The target is the SET domain of the histone-lysine N-methyltransferase Set8 from Drosophila pseudoobscura pseudoobscura.

Target sequence: EGLQVRNFMGKGRGVVAVRHFKRNEFVVEYVGDLISISDATDRERRYALDENAGCYMYYFKHKNQQYCIDATVDTGKLGRLINHSRAGNLMTKVVVIKQRPHLVLLAKDDIAPGEELTYDYG

Starting nanobody, numbered sequentially along its chain: EVQLVESGGGLVQPGRSLTLSCAASGFTVEDYFMGWYRQAPGKQRELVAAIVGDMTIYADSVKGRFTISRDNAKNSIYLQMNSLRPEDTALYYCAAAALSGNGRTYYWGQGTQVTVSS

Backbone model:
Amino acid sequence: EGLQVRNFMGKGRGVVAVRHFKRNEFVVEYVGDLISISDATDRERRYALDENAGCYMYYFKHKNQQYCIDATVDTGKLGRLINHSRAGNLMTKVVVIKQRPHLVLLAKDDIAPGEELTYDYG
Amino acid sequence: EVQLVESGGGLVQPGRSLTLSCAASGFTVEDYFMGWYRQAPGKQRELVAAIVGDMTIYADSVKGRFTISRDNAKNSIYLQMNSLRPEDTALYYCAAAALSGNGRTYYWGQGTQVTVSS
């Protein structure tokens, strides 16, 4: 909602805003399989050998425990397509829903239609 | 173009330490998923340790013994391997993958051999 995939010349896909987002407004969730680091290292082994696999694994900490959200399977959710930028216009936040951590992306400041959505992955 | 050059491998006795280095060019290591993989004879290549953003991750078999680090000024990553065991014998690869919504393409070094034997 309010998002569109766009193909950028020489860069590949990205996601752009197609409406205004206010500072701190929810933009999108990074949807994927919530997995342990042990499971993630096994998946990294397989993905590293698969030329078609992508970098859709997001590592984070919550309550002194490490997790990974693996969005490698394309479910049509757009969070996985958002590109990295040190000067990104989104910020990440961990939100617990039914005792499960979720990674949501919020607008750092107002975002105008047409702006590419990016966040600082680290 | 992306290049990864490993160094620091060798033959060591069990219980000793070794430091592997990986110098990167063509990209900034801070912006990439950077990892050490290893492949022992007759086994599949496996992730040993990785650094991405502020996170480090380790395979269970090396946790507490190996430490990955990143030096952004030298555009390099390192693997400090302590308390080496014969089962750590393998060809060790530096790997890099871009952080982007277009999926990850893995780039590999040539590998550096670590042999742990008495």

All structures and outcomes here are computed predictions, and none has been tested by experiment.

The first trial makes G101Q/G103T in the binder's CDR3. The two glycines form backbone hydrogen bonds, G101 to target N83 and G103 to target Y56. With both replacements in place, predicted binding is weaker than for the starting design, which remains the parent, the best design so far. The variant has no reliable pose. Added side chains may disturb a loop that binds through its backbone, though either replacement could be responsible.

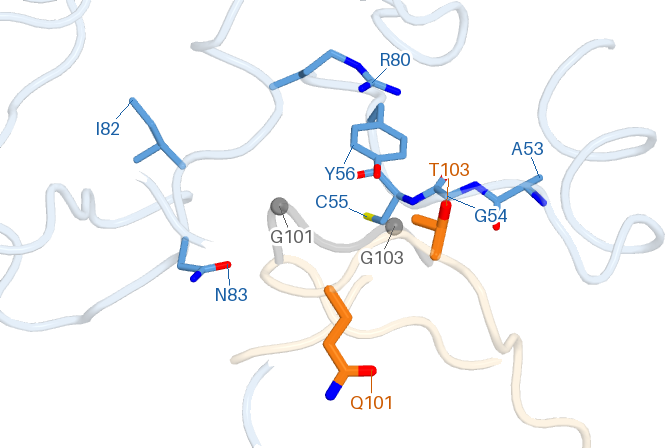
G101Q/G103T laid onto the parent's pose near target Y56 and N83, with old side chains gray, new ones orange and target residues blue. Only one of the repeated predictions is pictured each time, with dashes for its possible hydrogen bonds; a bond that most other predictions lack is treated as absent in the text.

Trial 2 tries S100Q at a CDR3 serine that only grazes target N83. Introducing it is predicted to lower binding, and the glutamine's contacts cannot be placed with confidence. Even a lightly engaged position may lack room for a longer side chain.

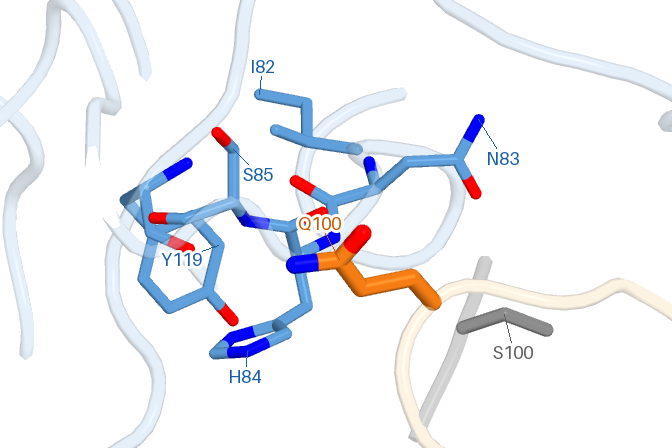
S100Q laid onto the parent's pose beside target I82, N83 and H84.

Trial 3 combines I57L/Y106A. In CDR2, I57 rests on target Y59, while Y106 in CDR3 hydrogen-bonds to target E44 and lies against Y47 and A48 of the same helix. Following these replacements, the modelled complex is far less stable and its geometry is uncertain. Alanine offers neither the tyrosine's reach nor its hydroxyl, a plausible cause, although the leucine may contribute.

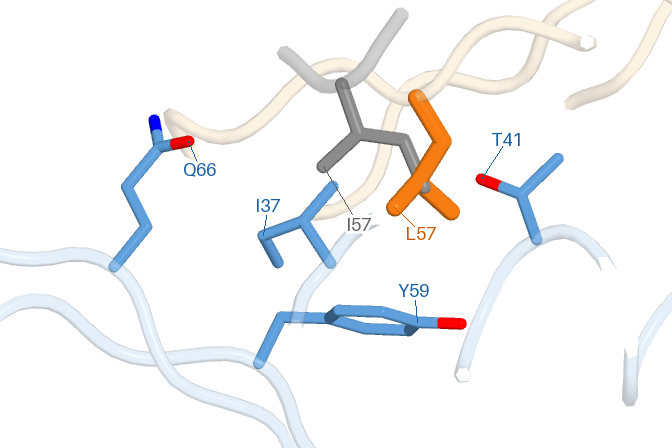
I57L with target I37, T41, Y59 and Q66.

Trial 4 makes D31H in CDR1, where the aspartate forms a salt bridge with target R86. After this replacement, the binder is expected to bind more loosely, and no clear pose emerges. A mostly neutral histidine is probably a poor substitute for a negative charge beside arginine.

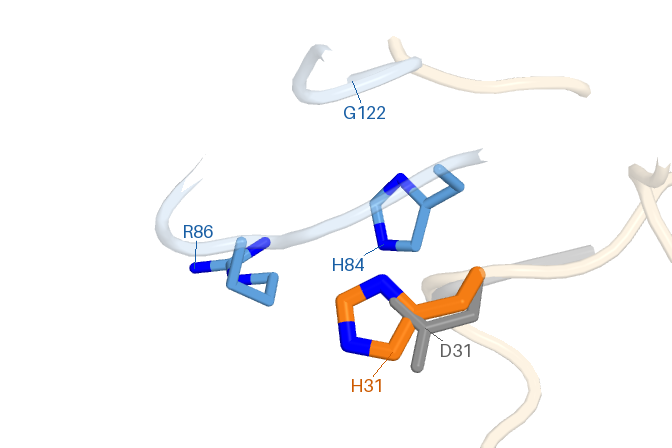
D31H with target H84, R86 and G122.

Trial 5 replaces the same salt-bridging aspartate through D31L. The predicted effect on binding is unfavorable, again without dependable contacts. Leucine branches much as aspartate does but is nonpolar, which suggests that shape alone does not satisfy this position.

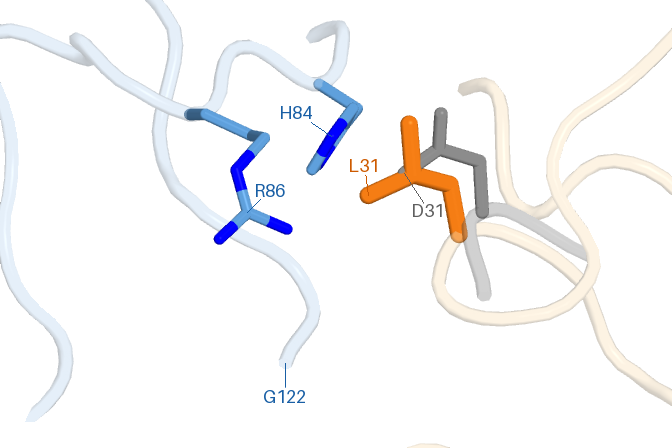
D31L with target H84, R86 and G122.

Trial 6 pairs L99V/Y106L in CDR3. L99 sits against target Y121, and Y106 engages target E44, Y47 and A48. With this pair in place, computed binding is much weaker than for the parent, and the pose is unresolved. Valine may fall short of target Y121, and a leucine side chain cannot hydrogen-bond to target E44, but the two effects cannot be separated.

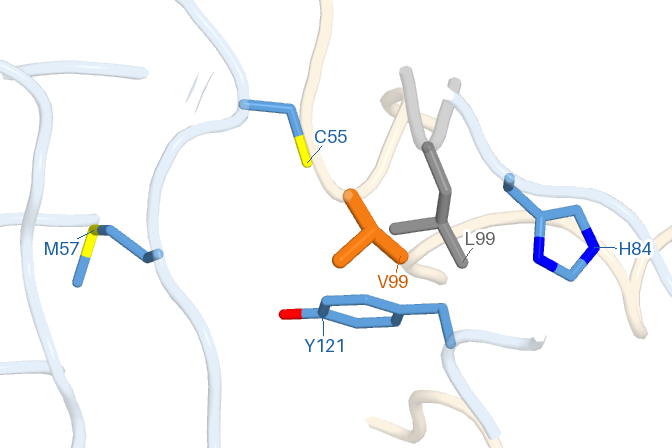
L99V laid onto the parent's pose near target H84 and Y121.

Trial 7 makes S100G/N102G. S100 brushes target N83, while N102 hydrogen-bonds to the backbone of target K11 and R13 and lies against target G12 and R13. Introducing the glycines is predicted to raise binding, and this variant becomes the parent.

G100 now lightly touches target I82 and N83, and G102 skims target R13, Y56 and L81. Elsewhere, the binder's framework residue Y37 gains a hydrogen bond to target E44. The sparser local contacts do not explain the gain, though a more flexible loop might let the binder settle differently.

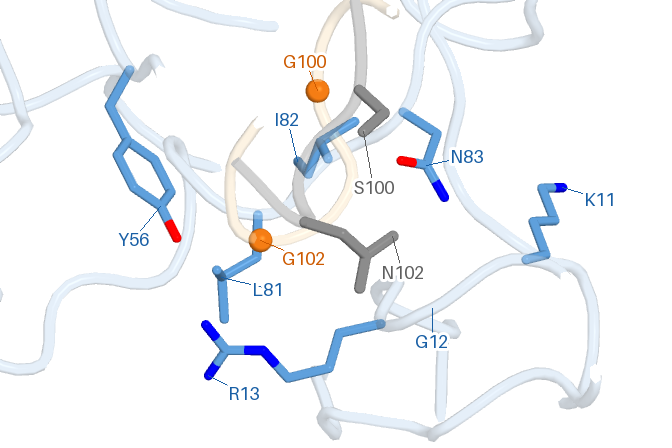
S100G/N102G with target K11, G12, R13, I82 and N83.

Trial 8 tests F33Y in CDR1, where the phenylalanine lies against target E44 and Y59. Following this replacement, the complex is predicted to be much less stable, with no trustworthy pose. Only a hydroxyl is added, so the ring may occupy a space too tight for it, or one that offers it no suitable partner.

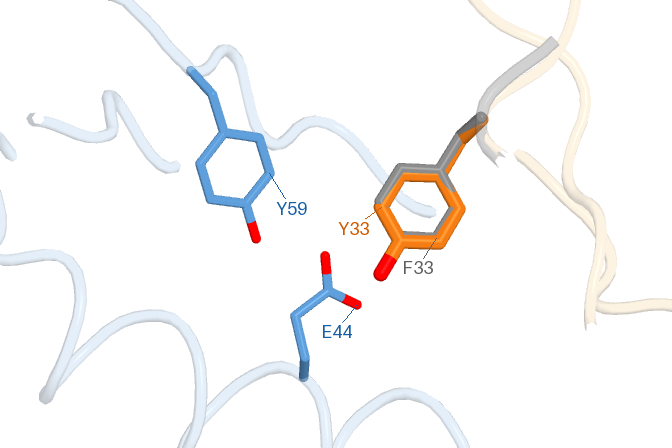
F33Y with target E44 and Y59.

Trial 9 makes G103L at the glycine whose backbone hydrogen-bonds to target Y56. After it, the binder is expected to bind far more loosely and cannot be placed reliably. This single replacement suggests that the position needs glycine's small size or backbone freedom, which would also fit the first trial.

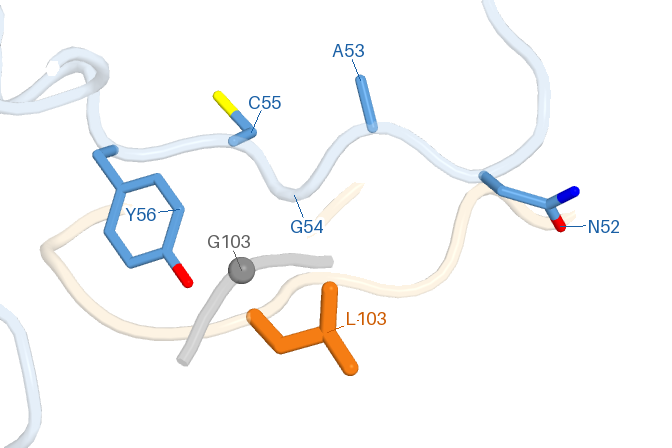
G103L with target A53, G54, C55 and Y56.

Trial 10 tries D31W. In the current parent, D31 touches and hydrogen-bonds to target H84, besides pairing with target R86. The prediction is strongly unfavorable and leaves the new contacts uncertain. Tryptophan removes the carboxylate and adds a bulky ring, probably a poor match for this polar patch.

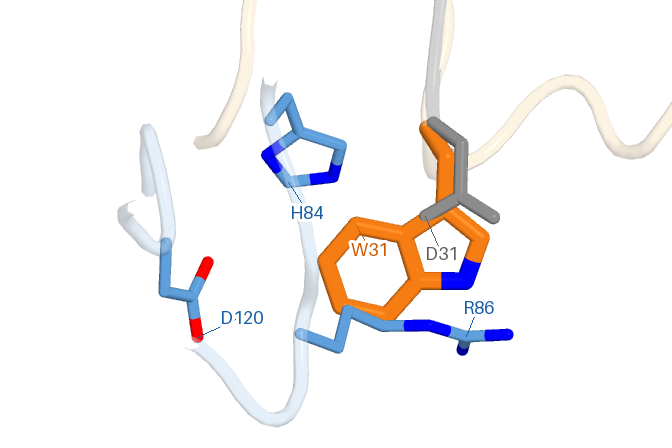
D31W laid onto the parent's pose near target H84, R86 and D120.

Trial 11 combines E30R/G102D. E30 in CDR1 lies against target R86 and forms a salt bridge with it, while G102 has only glancing contact with target R13, Y56 and L81. With both replacements in place, predicted binding is stronger than for the parent, and both are carried forward.

R30 forms a salt bridge with target D120 and still rests on target R86, despite their like charges. D102 fits against target G12 and R13 and forms a salt bridge with that arginine. Each new residue thus finds an opposite charge, and either or both could account for the gain.

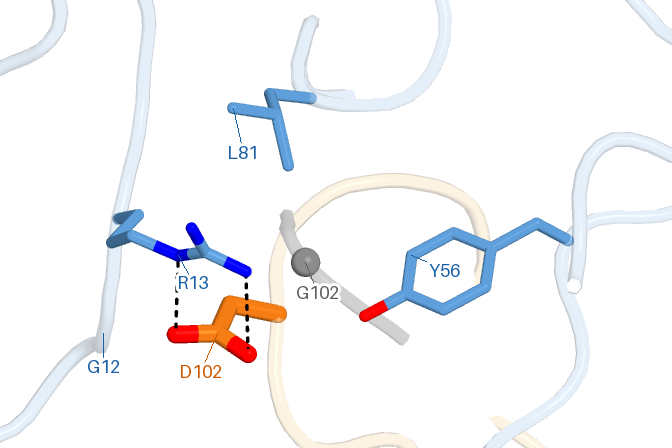
G102D with target G12, R13, Y56 and L81.

Trial 12 makes G53L/L99S. G53 in CDR2 just reaches target Y121 and G122, and L99 nestles against target H84 and Y121. Introducing the pair is predicted to lower binding sharply, leaving no well-defined pose. Serine probably gives up nonpolar contact with the two rings, while leucine may crowd the space beside the former glycine.

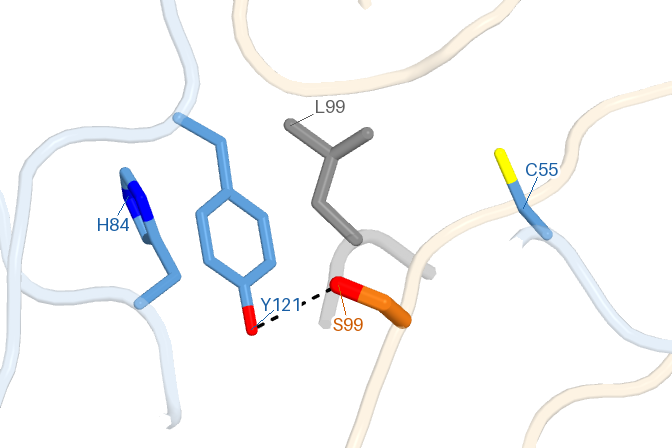
L99S with target C55, H84 and Y121.

Trial 13 pairs Y58I/Y106R. Y58 in CDR2 grazes target I37 and T41, while Y106 now hydrogen-bonds to target E44 and rests on target A48. Following these replacements, the modelled complex is more stable, and the variant becomes the parent.

R106 forms a salt bridge with target E44, hydrogen-bonds to the backbone of target Y47 and G54, and lies along target Y47, A48 and C55. I58 only brushes target I37, and binder V52 loses its contact with target Y59. Like tyrosine, and unlike alanine or leucine, arginine is long and donates hydrogen bonds, and it adds a complementary charge. That makes a plausible explanation, although its effect is not isolated from that of Y58I.

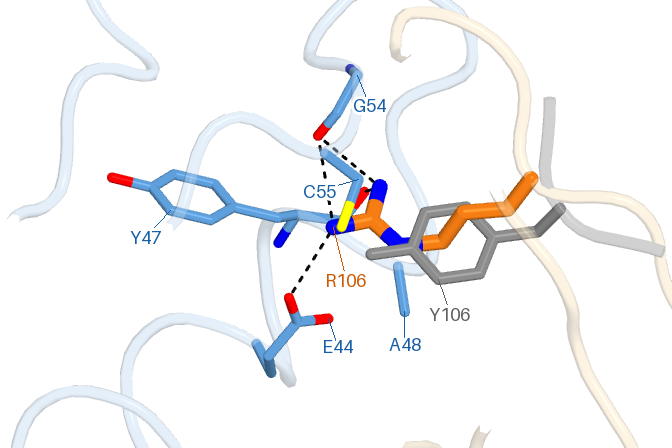
Y106R with target E44, Y47, A48, G54 and C55.

Trial 14 applies G100S, returning the original serine to a position where glycine lightly touches target I82 and N83. After this replacement, the binder is expected to bind more tightly, so the serine is kept.

S100 now sits against target N83 and hydrogen-bonds to the backbone of target H84. This seems to outweigh the contacts lost between binder Q44 and target R45, and between binder R106 and both target A48 and the backbone of target Y47. The same serine scarcely engaged the target at the start, so its value probably depends on the surrounding residues.

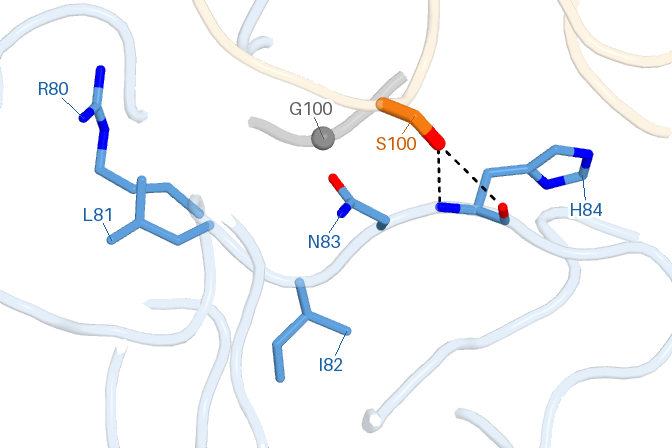
G100S with target I82, N83 and H84.

Trial 15 tests D31W on this newer parent, where D31 touches and hydrogen-bonds to target H84 but no longer pairs with target R86. The computed effect is strongly unfavorable, and the pose is uncertain. The preference for aspartate therefore seems to go beyond the salt bridge, perhaps reflecting its compact size and ability to accept hydrogen bonds.

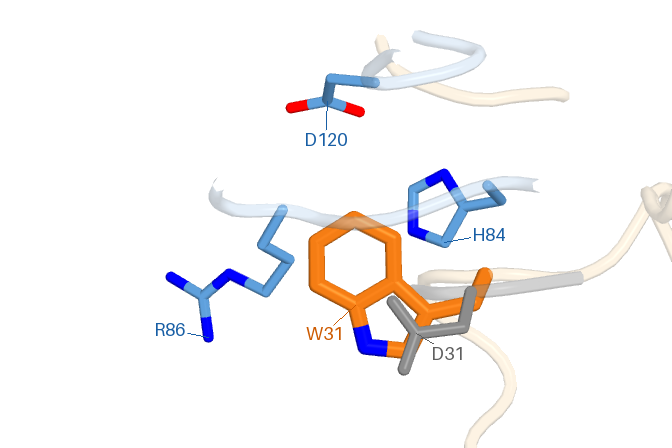
D31W with target H84, R86 and D120.

Trial 16 makes R104K/R106P in CDR3. R104 shares a backbone-to-backbone hydrogen bond with target C55, lies on target Y56, and hydrogen-bonds to target N83 and the backbone of target R80. R106 pairs with target E44, touches target Y47 and C55, and hydrogen-bonds to the backbone of target A53. With both replaced, predicted binding is far weaker than for the parent.

The binder adopts a different pose, in which K104 has no consistent contact and P106 meets target R19. Losing both arginine networks probably unseats the loop, and proline may also distort its backbone.

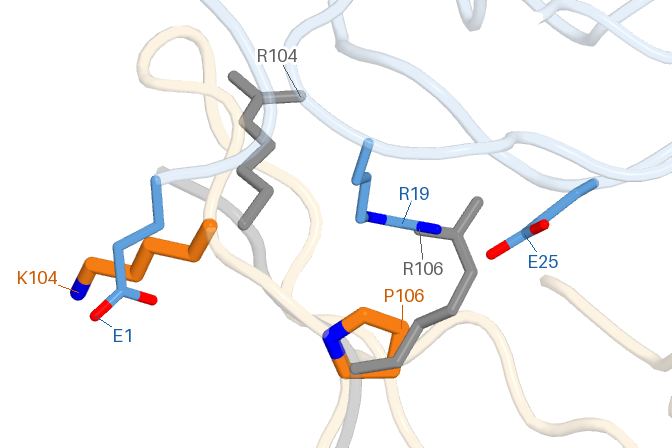
R104K/R106P near target E1, R19 and E25, with the parent laid onto the new pose.

Trial 17 combines G53Y/G101S. G53 skims target Y121 and G122, and the backbone of G101 hydrogen-bonds to target N83. Introducing these side chains is predicted to lower binding greatly, and no dependable pose results. Either glycine may sit where there is little spare room, but this pair cannot show which.

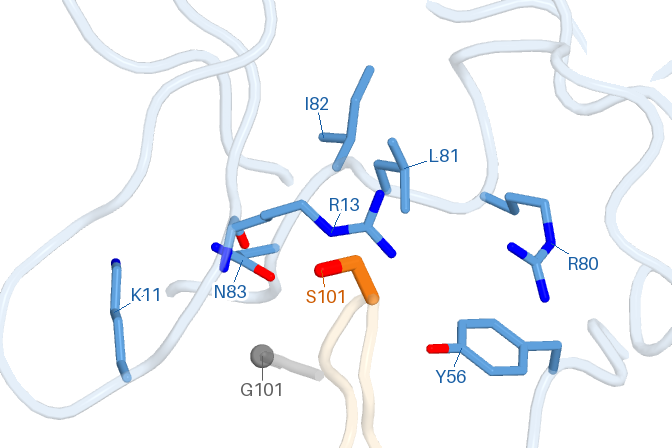
G101S laid onto the parent's pose near target R13, I82 and N83.

Trial 18 makes V52T/R104K. V52 in CDR2 rests on target Y121, while R104 links target C55, Y56, R80 and N83. Following these replacements, the modelled complex is much less stable.

T52 lies against target Y59 instead, and K104 engages only target C55, through packing and a hydrogen bond to its backbone. Binder D102 gains a hydrogen bond to target Y56, but binder M55 loses target K61, and binder S100 loses target N83 and H84. Lysine keeps the charge yet probably cannot reproduce the spread of hydrogen bonds from arginine's broad tip. The more polar threonine may share responsibility.

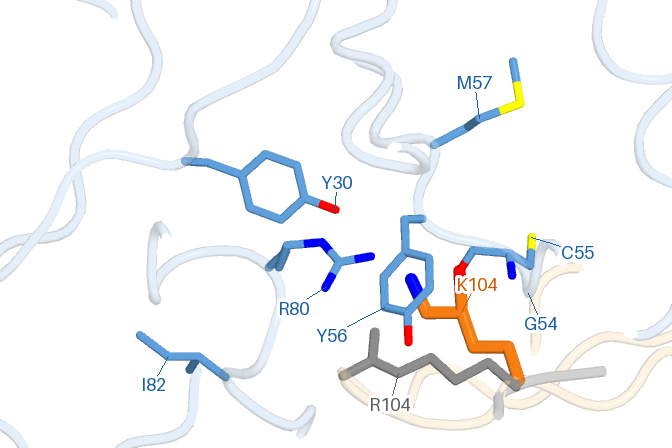
R104K with target C55, Y56, R80 and I82.

Trial 19 tries G101L alone, at the glycine whose backbone bonds to target N83. After it, the binder is expected to bind far more loosely. L101 loses that hydrogen bond and merely grazes target K11 and N83, while neighboring D102 loses its bond to the backbone of target R13. Binder R106 regains contact with target A48 and the backbone of target Y47, apparently too little to compensate. As the variants carrying glutamine or serine here also suggest, this turn probably needs glycine.

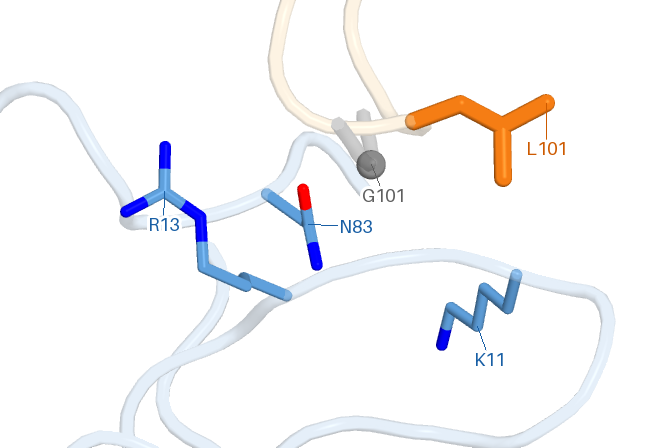
G101L with target K11, R13 and N83.

The best design overall is the one from trial 14. It differs from the start by E30R/Y58I/N102D/Y106R, with position 100 back at serine. It is predicted to bind far better than the starting nanobody, and its interface is modelled with confidence.

Final sequence: EVQLVESGGGLVQPGRSLTLSCAASGFTVRDYFMGWYRQAPGKQRELVAAIVGDMTIIADSVKGRFTISRDNAKNSIYLQMNSLRPEDTALYYCAAAALSGDGRTRYWGQGTQVTVSS

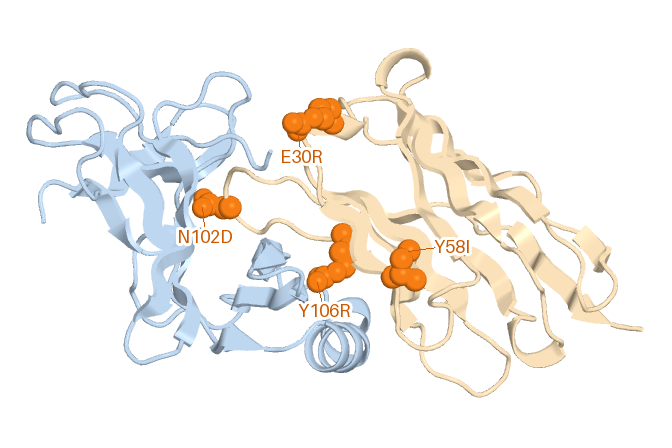
The whole final complex, with the target pale blue, the binder pale orange and the side chains of E30R/Y58I/N102D/Y106R as orange spheres.

Against this target, the predictions favor a CDR3 that combines matched charges with close backbone contact. They favor an acidic residue at binder position 102 facing target R13, arginine at 106 facing target E44, and arginine at 104 spanning target C55, Y56, R80 and N83. Leucine at 99 covers target H84 and Y121, a small serine at 100 reaches the backbone of target H84, and glycines at 101 and 103 appear to let the loop fit.

Outside CDR3, the favored binder keeps aspartate at 31 beside target H84 and phenylalanine at 33, which ends up against target C55, and it accommodates arginine at 30 near target D120. Nonpolar V52, M55 and I57 in CDR2 cover the target surface around Y59 and Y121, while framework residues Y37, E46, L47 and W108 meet the target helix bearing E44, R45 and A48.

The predictions disfavor bulk at binder positions 101 and 103, glutamine at 100, a hydroxyl on F33, and histidine, leucine or tryptophan at 31. On the less direct evidence of paired replacements, they also argue against enlarging G53, shortening L99, exchanging R104 for lysine, or giving position 106 a side chain that cannot hydrogen-bond to target E44.